Mutating a nanobody against archaeal elongation factor 1-beta

A methionine offers its greasy side chain from a helix of archaeal elongation factor 1-beta, in a largely helical site otherwise rich in acidic residues and serines. The binder facing it is a 115-residue nanobody. Every structure and outcome here comes from prediction, and no binding has been measured.

Target: MGIAAVKIKIMPTSPEVDLERIEETAKELVESMGGKNCNFEEEPIAFGLKAIIAFFAWPEELELEDLEDSLNSIEDVSSIQVIDMRRALG

Starting nanobody: QVQLVESGGALVQPGGSLRLSCAASGFIGRIHLERWYRQAPGKEREWVAGMVSRIGKISYEDSVKGRFTISRDDARNTVYLQMNSLKPEDTAVYYCNVIGRRHYWGQGTQVTVSS

Predicted starting complex, target first:
Amino acid sequence: MGIAAVKIKIMPTSPEVDLERIEETAKELVESMGGKNCNFEEEPIAFGLKAIIAFFAWPEELELEDLEDSLNSIEDVSSIQVIDMRRALG
Amino acid sequence: QVQLVESGGALVQPGGSLRLSCAASGFIGRIHLERWYRQAPGKEREWVAGMVSRIGKISYEDSVKGRFTISRDDARNTVYLQMNSLKPEDTAVYYCNVIGRRHYWGQGTQVTVSS
């Protein structure tokens, strides 16, 4: 039962979007669907727009597709991109 | 406008059963998580049961496992909580919680377990 360290970039639709609301919703989705220790960083992009970087531990036996679809559906999210996924091997 | 309406709360004797309903309306897009919480007087709201809607993954708080069952009727867009073998410590306001595009909460339904 392996664990992957996953990073996902979440792009808001505009600079005025409440990033904290998106982060709270994303955390609930990640942790309810099998992820653990979900934390966030914000990355300035341009013109006041910030990306949200979610990072969490994810069981390797679970597919990410359902989580990605869920995150992409959050209000005021324009796109989701898995930007890093590293295995922790025993 | 998204609306969650709980119903089915009642006064019941210990050992009894109740089924709570949470009817959802006004949702745009897909519902991802459906959960039940409860709050006893003077206490913080606590998680009771949850379902990841797409894959059907269900989980329960330890104190209700084997007694409570969460389920969904897609045709009625309704989530249920079947509560069996009720105990006085189950007395609380029960809240429906849904995550789709945002977090949504219902107004709550009172369950009282008393002689």

Numbering runs sequentially along each chain, without an antibody scheme. Mutations are always in the binder, and each trial is compared with the baseline, the best design so far.

Trial 1. Histidine 32 goes to tyrosine and serine 59 to isoleucine. His32, in CDR1, touches target Leu29 and hydrogen-bonds to Ser70 and Ser73, while Ser59, in CDR2, has no steady contact. The pair ranks higher and becomes the baseline. The pose shifts: Tyr32 rests on target Thr25 and Ile74 and hydrogen-bonds to the Glu75 backbone, and Ile59 meets Met33. Binder Arg54 loses its salt bridges to target Asp66 and Asp69. Added hydrophobic contact may outweigh that loss, though neither mutation can take sole credit.

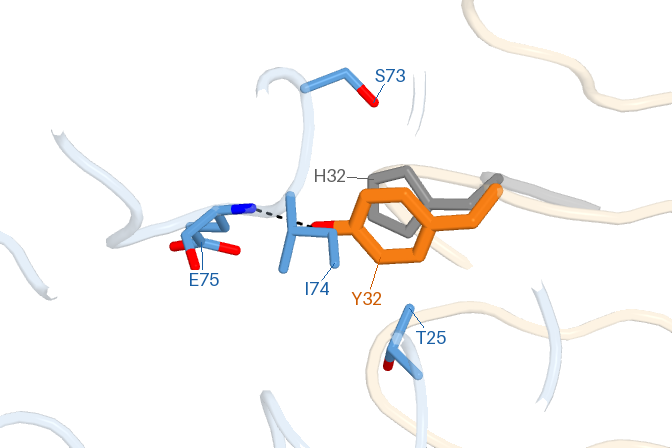
Histidine 32 to tyrosine near target Thr25, Ile74 and Glu75, with the old binder overlaid on the new pose (old side chain gray, new orange, target blue). Dashes in these pictures mark polar contacts in a single prediction; only those that persist from model to model count as bonds in the text.

Trial 2. Arginine 30 goes to serine and valine 52 to tyrosine. Arg30, in CDR1, hydrogen-bonds to the target's Ser73 backbone and touches Glu75; Val52, in CDR2, lies against Met33. The variant is far less likely to bind, by the model, and has no reliable pose. Serine may be too short, or tyrosine too bulky.

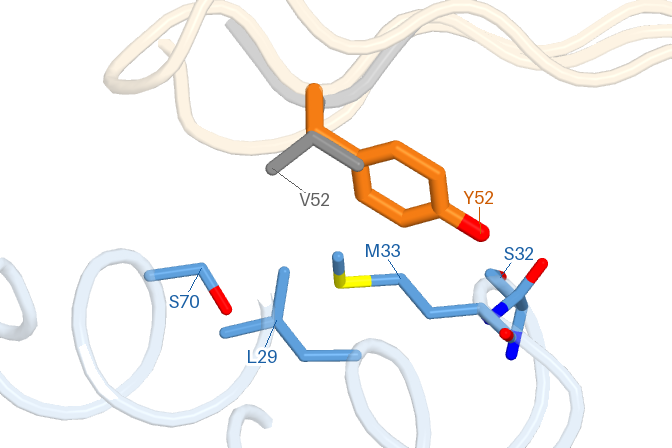
Valine 52 to tyrosine, overlaid on the earlier pose near target Leu29 and Met33.

Trial 3. Arginine 54 goes to lysine and arginine 101 to histidine. Arg54, in CDR2, touches target Ser73; Arg101, in CDR3, forms a salt bridge with Glu75 but lies against the like-charged Arg21. The ranking hardly moves, and the baseline stays. Lys54 only grazes Ser73, and His101 keeps just the Arg21 contact. Lost attraction and relieved repulsion may cancel.

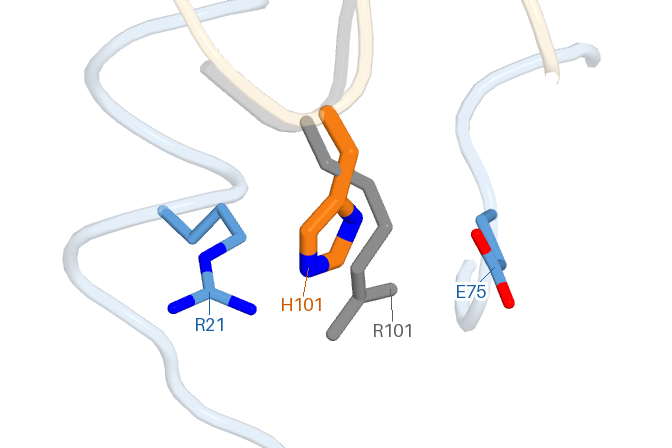
Arginine 101 to histidine, with target Arg21 and Glu75.

Trial 4. Leucine 33 goes to tyrosine and arginine 54 to valine. Leu33, in CDR1, nestles among target Glu28, Leu29 and Ser32, and Arg54 touches Ser73. The result is a much poorer predicted binder, with no dependable pose. A ring may crowd the helix, but this trial alone cannot separate the mutations.

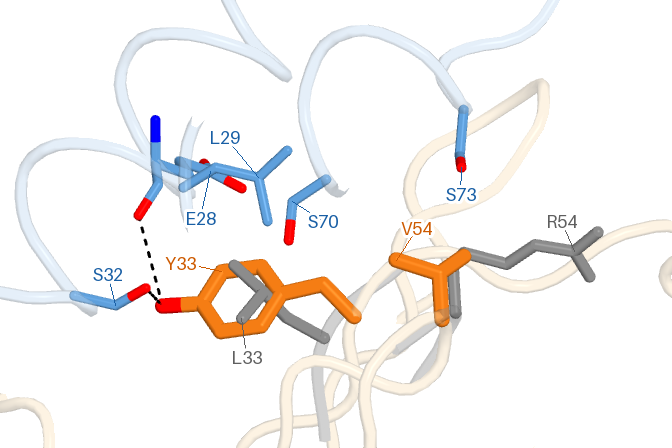
Leucine 33 to tyrosine and arginine 54 to valine, with target Glu28, Leu29, Ser32, Ser70 and Ser73.

Trial 5. Isoleucine 55 goes to aspartate. This CDR2 residue leans on target Asp66 and Asp69. The mutation is expected to hurt badly, and the pose becomes uncertain. It probably sacrifices snug packing while putting a negative charge beside two others.

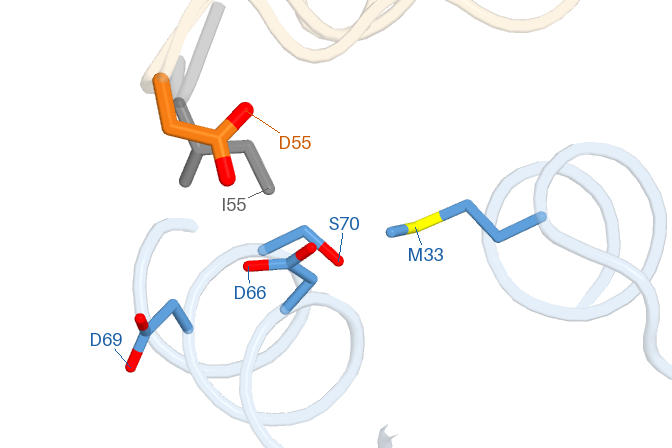
Isoleucine 55 to aspartate, overlaid on the earlier pose near target Asp66 and Asp69.

Trial 6. Tyrosine 32 goes to valine, replacing the ring that touches target Thr25 and Ile74 and hydrogen-bonds to the Glu75 backbone. Predicted binding is about level, so tyrosine stays. Val32 sits on Thr25 and Leu29, while binder Lys57 loses its salt bridge to target Asp66. The tyrosine's hydrogen bond seems dispensable when other packing replaces it.

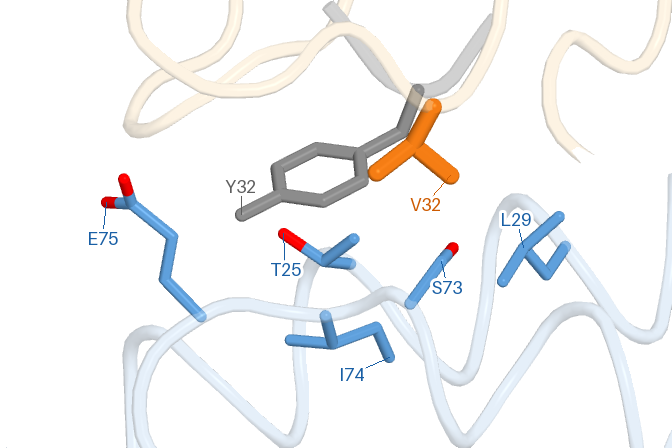
Tyrosine 32 to valine, with target Thr25, Leu29, Ile74 and Glu75.

Trial 7. Valine 52 goes to isoleucine and isoleucine 59 to serine. Both original residues touch target Met33. This design ranks lower and cannot be placed with confidence. Serine probably uncovers part of the methionine, though the larger residue at 52 could also fit badly.

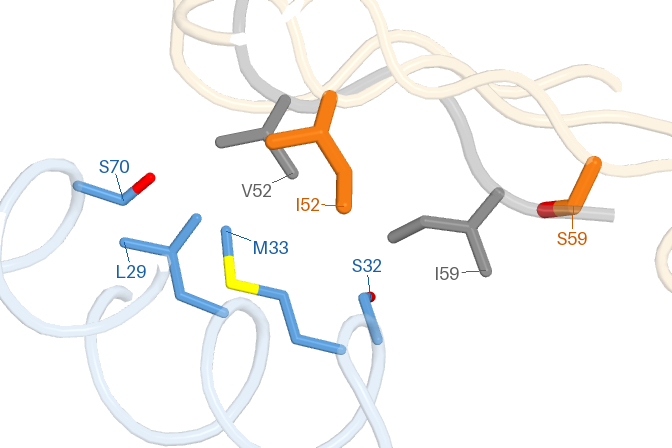
Valine 52 to isoleucine and isoleucine 59 to serine, with target Leu29, Ser32 and Met33.

Trial 8. In CDR3, glycine 100 goes to isoleucine and arginine 101 to lysine. Gly100 just brushes target Thr25, and Arg101 lies between Arg21 and Glu75. The variant is expected to be a far weaker binder, and no trustworthy pose emerges. Since lysine keeps the charge, suspicion falls on losing glycine's compactness and flexibility, but that mutation is not isolated.

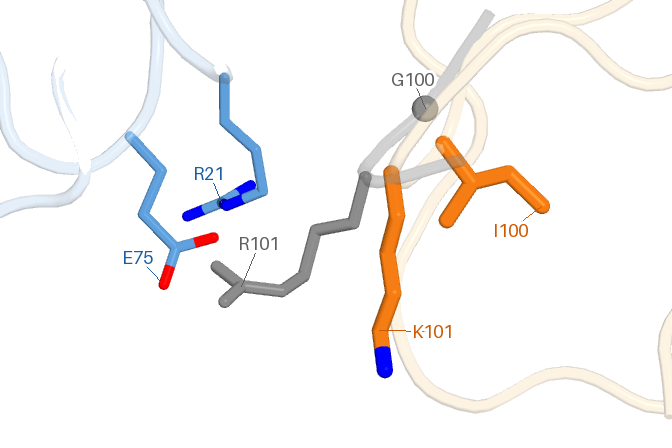
Glycine 100 to isoleucine and arginine 101 to lysine, overlaid on the earlier pose near target Arg21 and Glu75.

Trial 9. Tyrosine 32 goes to leucine and isoleucine 55 to serine. Tyr32 contacts target Thr25, Ile74 and Glu75, and Ile55 contacts Asp66 and Asp69. The ranking drops sharply, leaving the pose unresolved. Because position 32 tolerates valine, lost packing at 55 is the likelier cause.

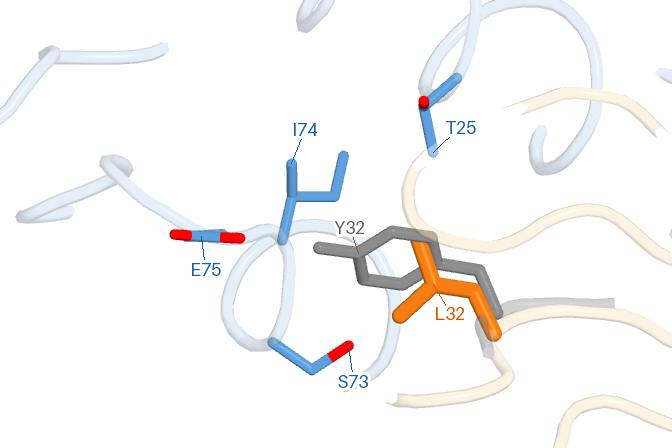
Tyrosine 32 to leucine, overlaid on the earlier pose near target Thr25, Ile74 and Glu75.

Trial 10. Isoleucine 55 goes to tyrosine, again beside target Asp66 and Asp69. By the model, binding is less likely, and the placement is unreliable. An uncharged replacement hurts too, suggesting that shape matters here as well as charge.

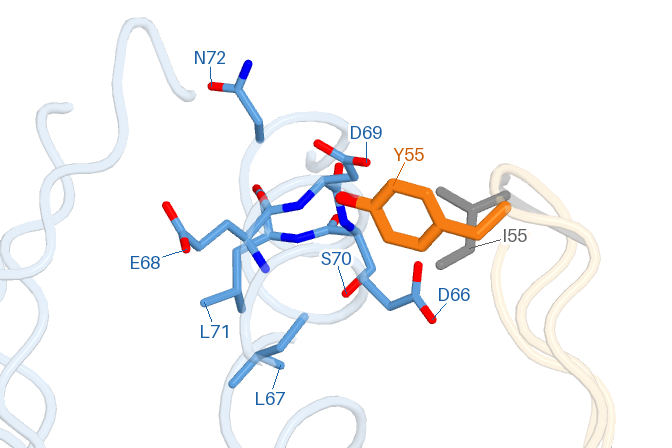
Isoleucine 55 to tyrosine, overlaid on the earlier pose along target Asp66 to Asn72.

Trial 11. Arginine 35 goes to serine and isoleucine 55 to methionine. Arg35, in CDR1, makes a salt bridge with target Glu28 and a hydrogen bond to Ser32; Ile55 rests on Asp66 and Asp69. Together they give a much poorer predicted binder without a settled pose. Losing the salt bridge or isoleucine's branched shape could each be responsible.

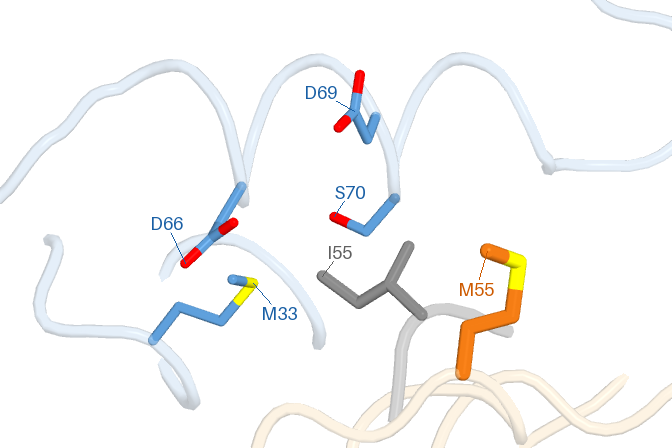
Isoleucine 55 to methionine, overlaid on the earlier pose near target Asp66 and Asp69.

Trial 12. Arginine 54 goes to valine, this time alone, where the arginine touches target Ser73. The mutation is expected to help and joins the baseline. Val54 packs against both Ser70 and Ser73. A compact side chain seems to suit these small residues better than a long, charged one. This also points to Tyr33 as the problem in trial 4.

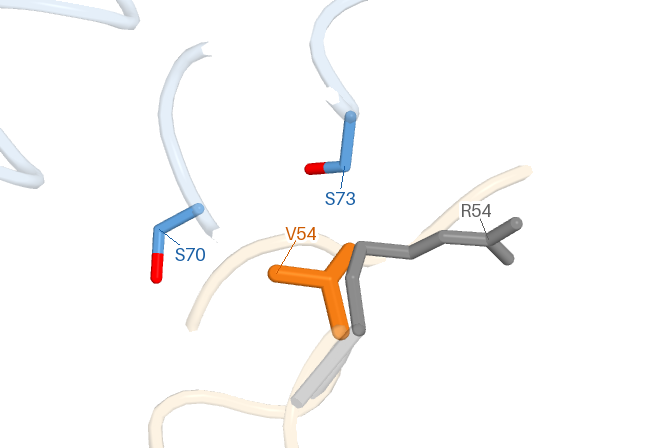
Arginine 54 to valine, with target Ser70 and Ser73.

Trial 13. In CDR1, isoleucine 28 goes to leucine and arginine 30 to lysine. Ile28 has no lasting target contact, and Arg30 hydrogen-bonds to the target's Ser73 backbone. The design is more likely to bind, by the model, and both mutations are kept. Lys30 retains the bond and adds contact with Ser73 and Glu75, while Leu28 makes no steady contact. Binder Arg101 loses both its Glu75 salt bridge and its unfavorable approach to Arg21. Closer packing at 30 may contribute, but the effects cannot be separated.

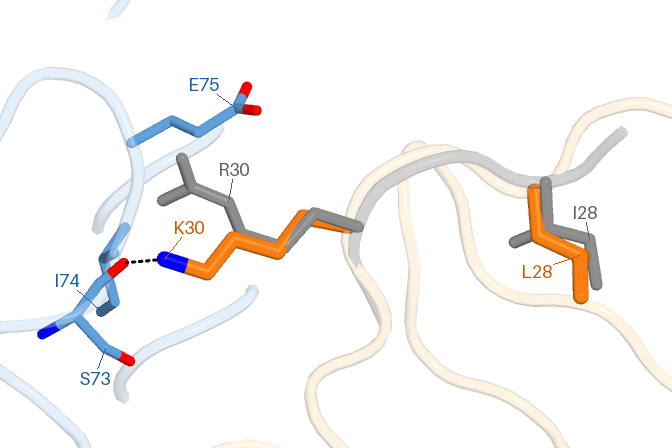
Isoleucine 28 to leucine and arginine 30 to lysine, with target Ser73, Ile74 and Glu75.

Trial 14. Tyrosine 32 goes to tryptophan and lysine 57 to arginine. Tyr32 contacts target Thr25, Ile74 and Glu75; Lys57, in CDR2, forms a salt bridge with Asp66. The pair ranks far lower. In a shifted pose, Trp32 lies against target Leu29, Met33, Asp69, Ser70 and Ser73, and Arg57 trades Asp66 for the Ser32 backbone. Binder Lys30 and Arg35 lose their hydrogen bonds to the target. The large ring may gain its contacts by displacing better ones, although Arg57 could share the blame.

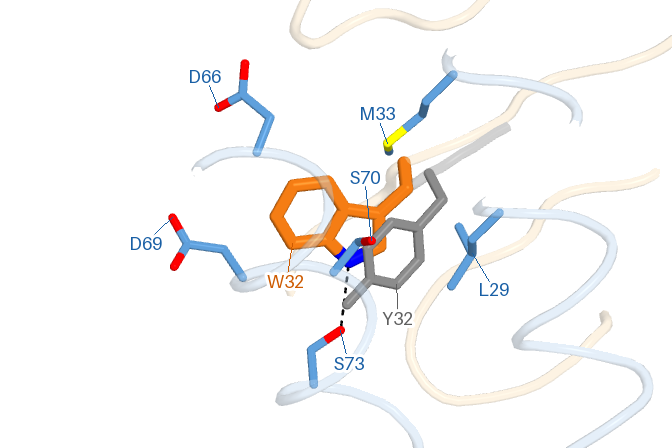
Tyrosine 32 to tryptophan near target Leu29, Met33, Asp69, Ser70 and Ser73, with the old binder overlaid on the new pose.

Trial 15. Histidine 103 goes to glutamine. His103, in CDR3, lies against target Glu24 and Glu28. This variant is expected to be a stronger binder and becomes the baseline. Gln103 makes only glancing contact with Glu28, so the contacts do not explain the gain.

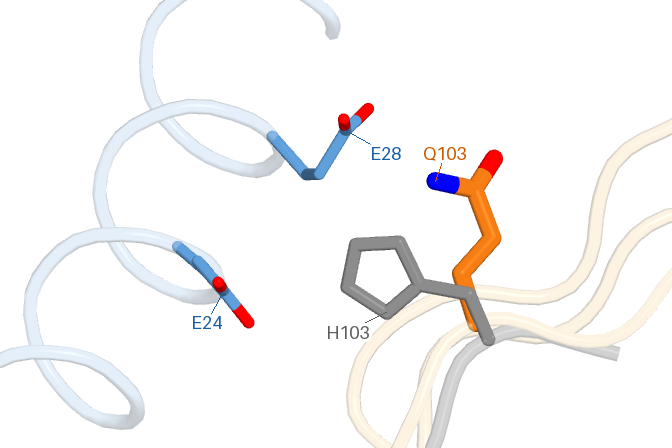
Histidine 103 to glutamine, with target Glu24 and Glu28.

Trial 16. Leucine 33 goes to phenylalanine, in the space bounded by target Glu28, Leu29 and Ser32. Binding becomes far less likely, by the model, and no convincing pose remains. Taken with the tyrosine of trial 4, this suggests too little room for an aromatic ring.

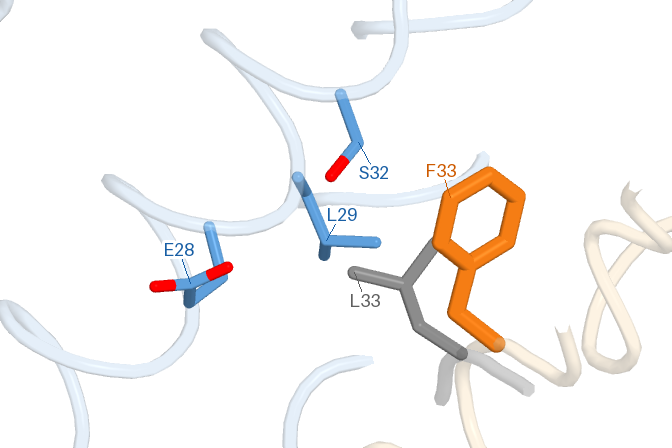
Leucine 33 to phenylalanine, with target Glu28, Leu29 and Ser32.

Trial 17. Isoleucine 59 goes to alanine, shortening a side chain that touches target Met33. The result is a poorer predicted binder and is set aside. Ala59 has no steady contact, and binder Ile55 loses touch with target Asp69. Position 59 apparently needs enough hydrophobic length to reach the methionine.

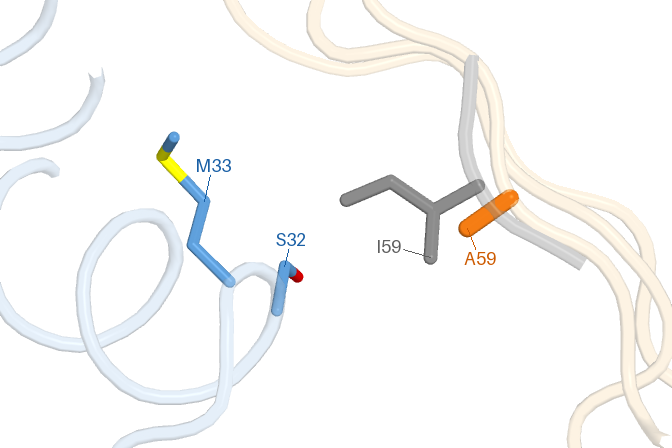
Isoleucine 59 to alanine, with target Ser32 and Met33.

The best design comes from trial 15 and carries Leu28, Lys30, Tyr32, Val54, Ile59 and Gln103. It ranks far higher than the start, and its interface is predicted with confidence.

Final nanobody: QVQLVESGGALVQPGGSLRLSCAASGFLGKIYLERWYRQAPGKEREWVAGMVSVIGKIIYEDSVKGRFTISRDDARNTVYLQMNSLKPEDTAVYYCNVIGRRQYWGQGTQVTVSS

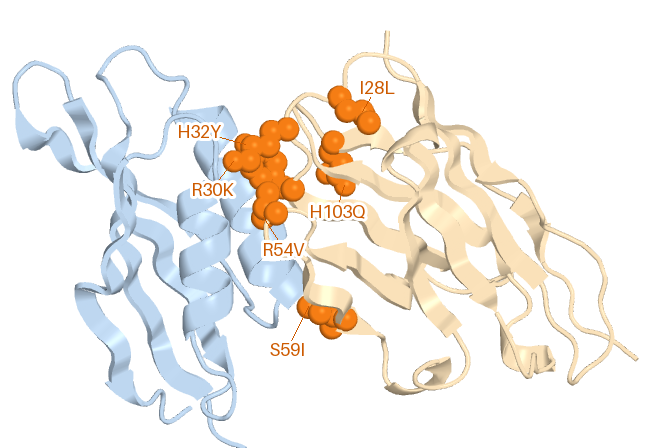
The final complex, with the target pale blue, the binder pale orange and side chains that differ from the start as orange spheres.

Against this target, the predictions favor aliphatic side chains of well-matched size. Binder Val52 and Ile59 cover target Met33, Leu33 fits among Glu28, Leu29 and Ser32, Val54 meets Ser70 and Ser73, and Ile55 rests on Asp66 and Asp69. Position 32 accepts tyrosine or valine against target Thr25, and glutamine is preferred to histidine at 103.

Positive residues supply polar contacts: binder Arg35 pairs with target Glu28, Lys57 with Asp66, and Lys30 with the Ser73 backbone. None of these is tested alone.

The predictions disfavor aromatic rings at binder position 33, aspartate or tyrosine at 55, and a short side chain at 59. Paired mutations give less certain warnings against tryptophan at 32 and against enlarging Val52 or Gly100.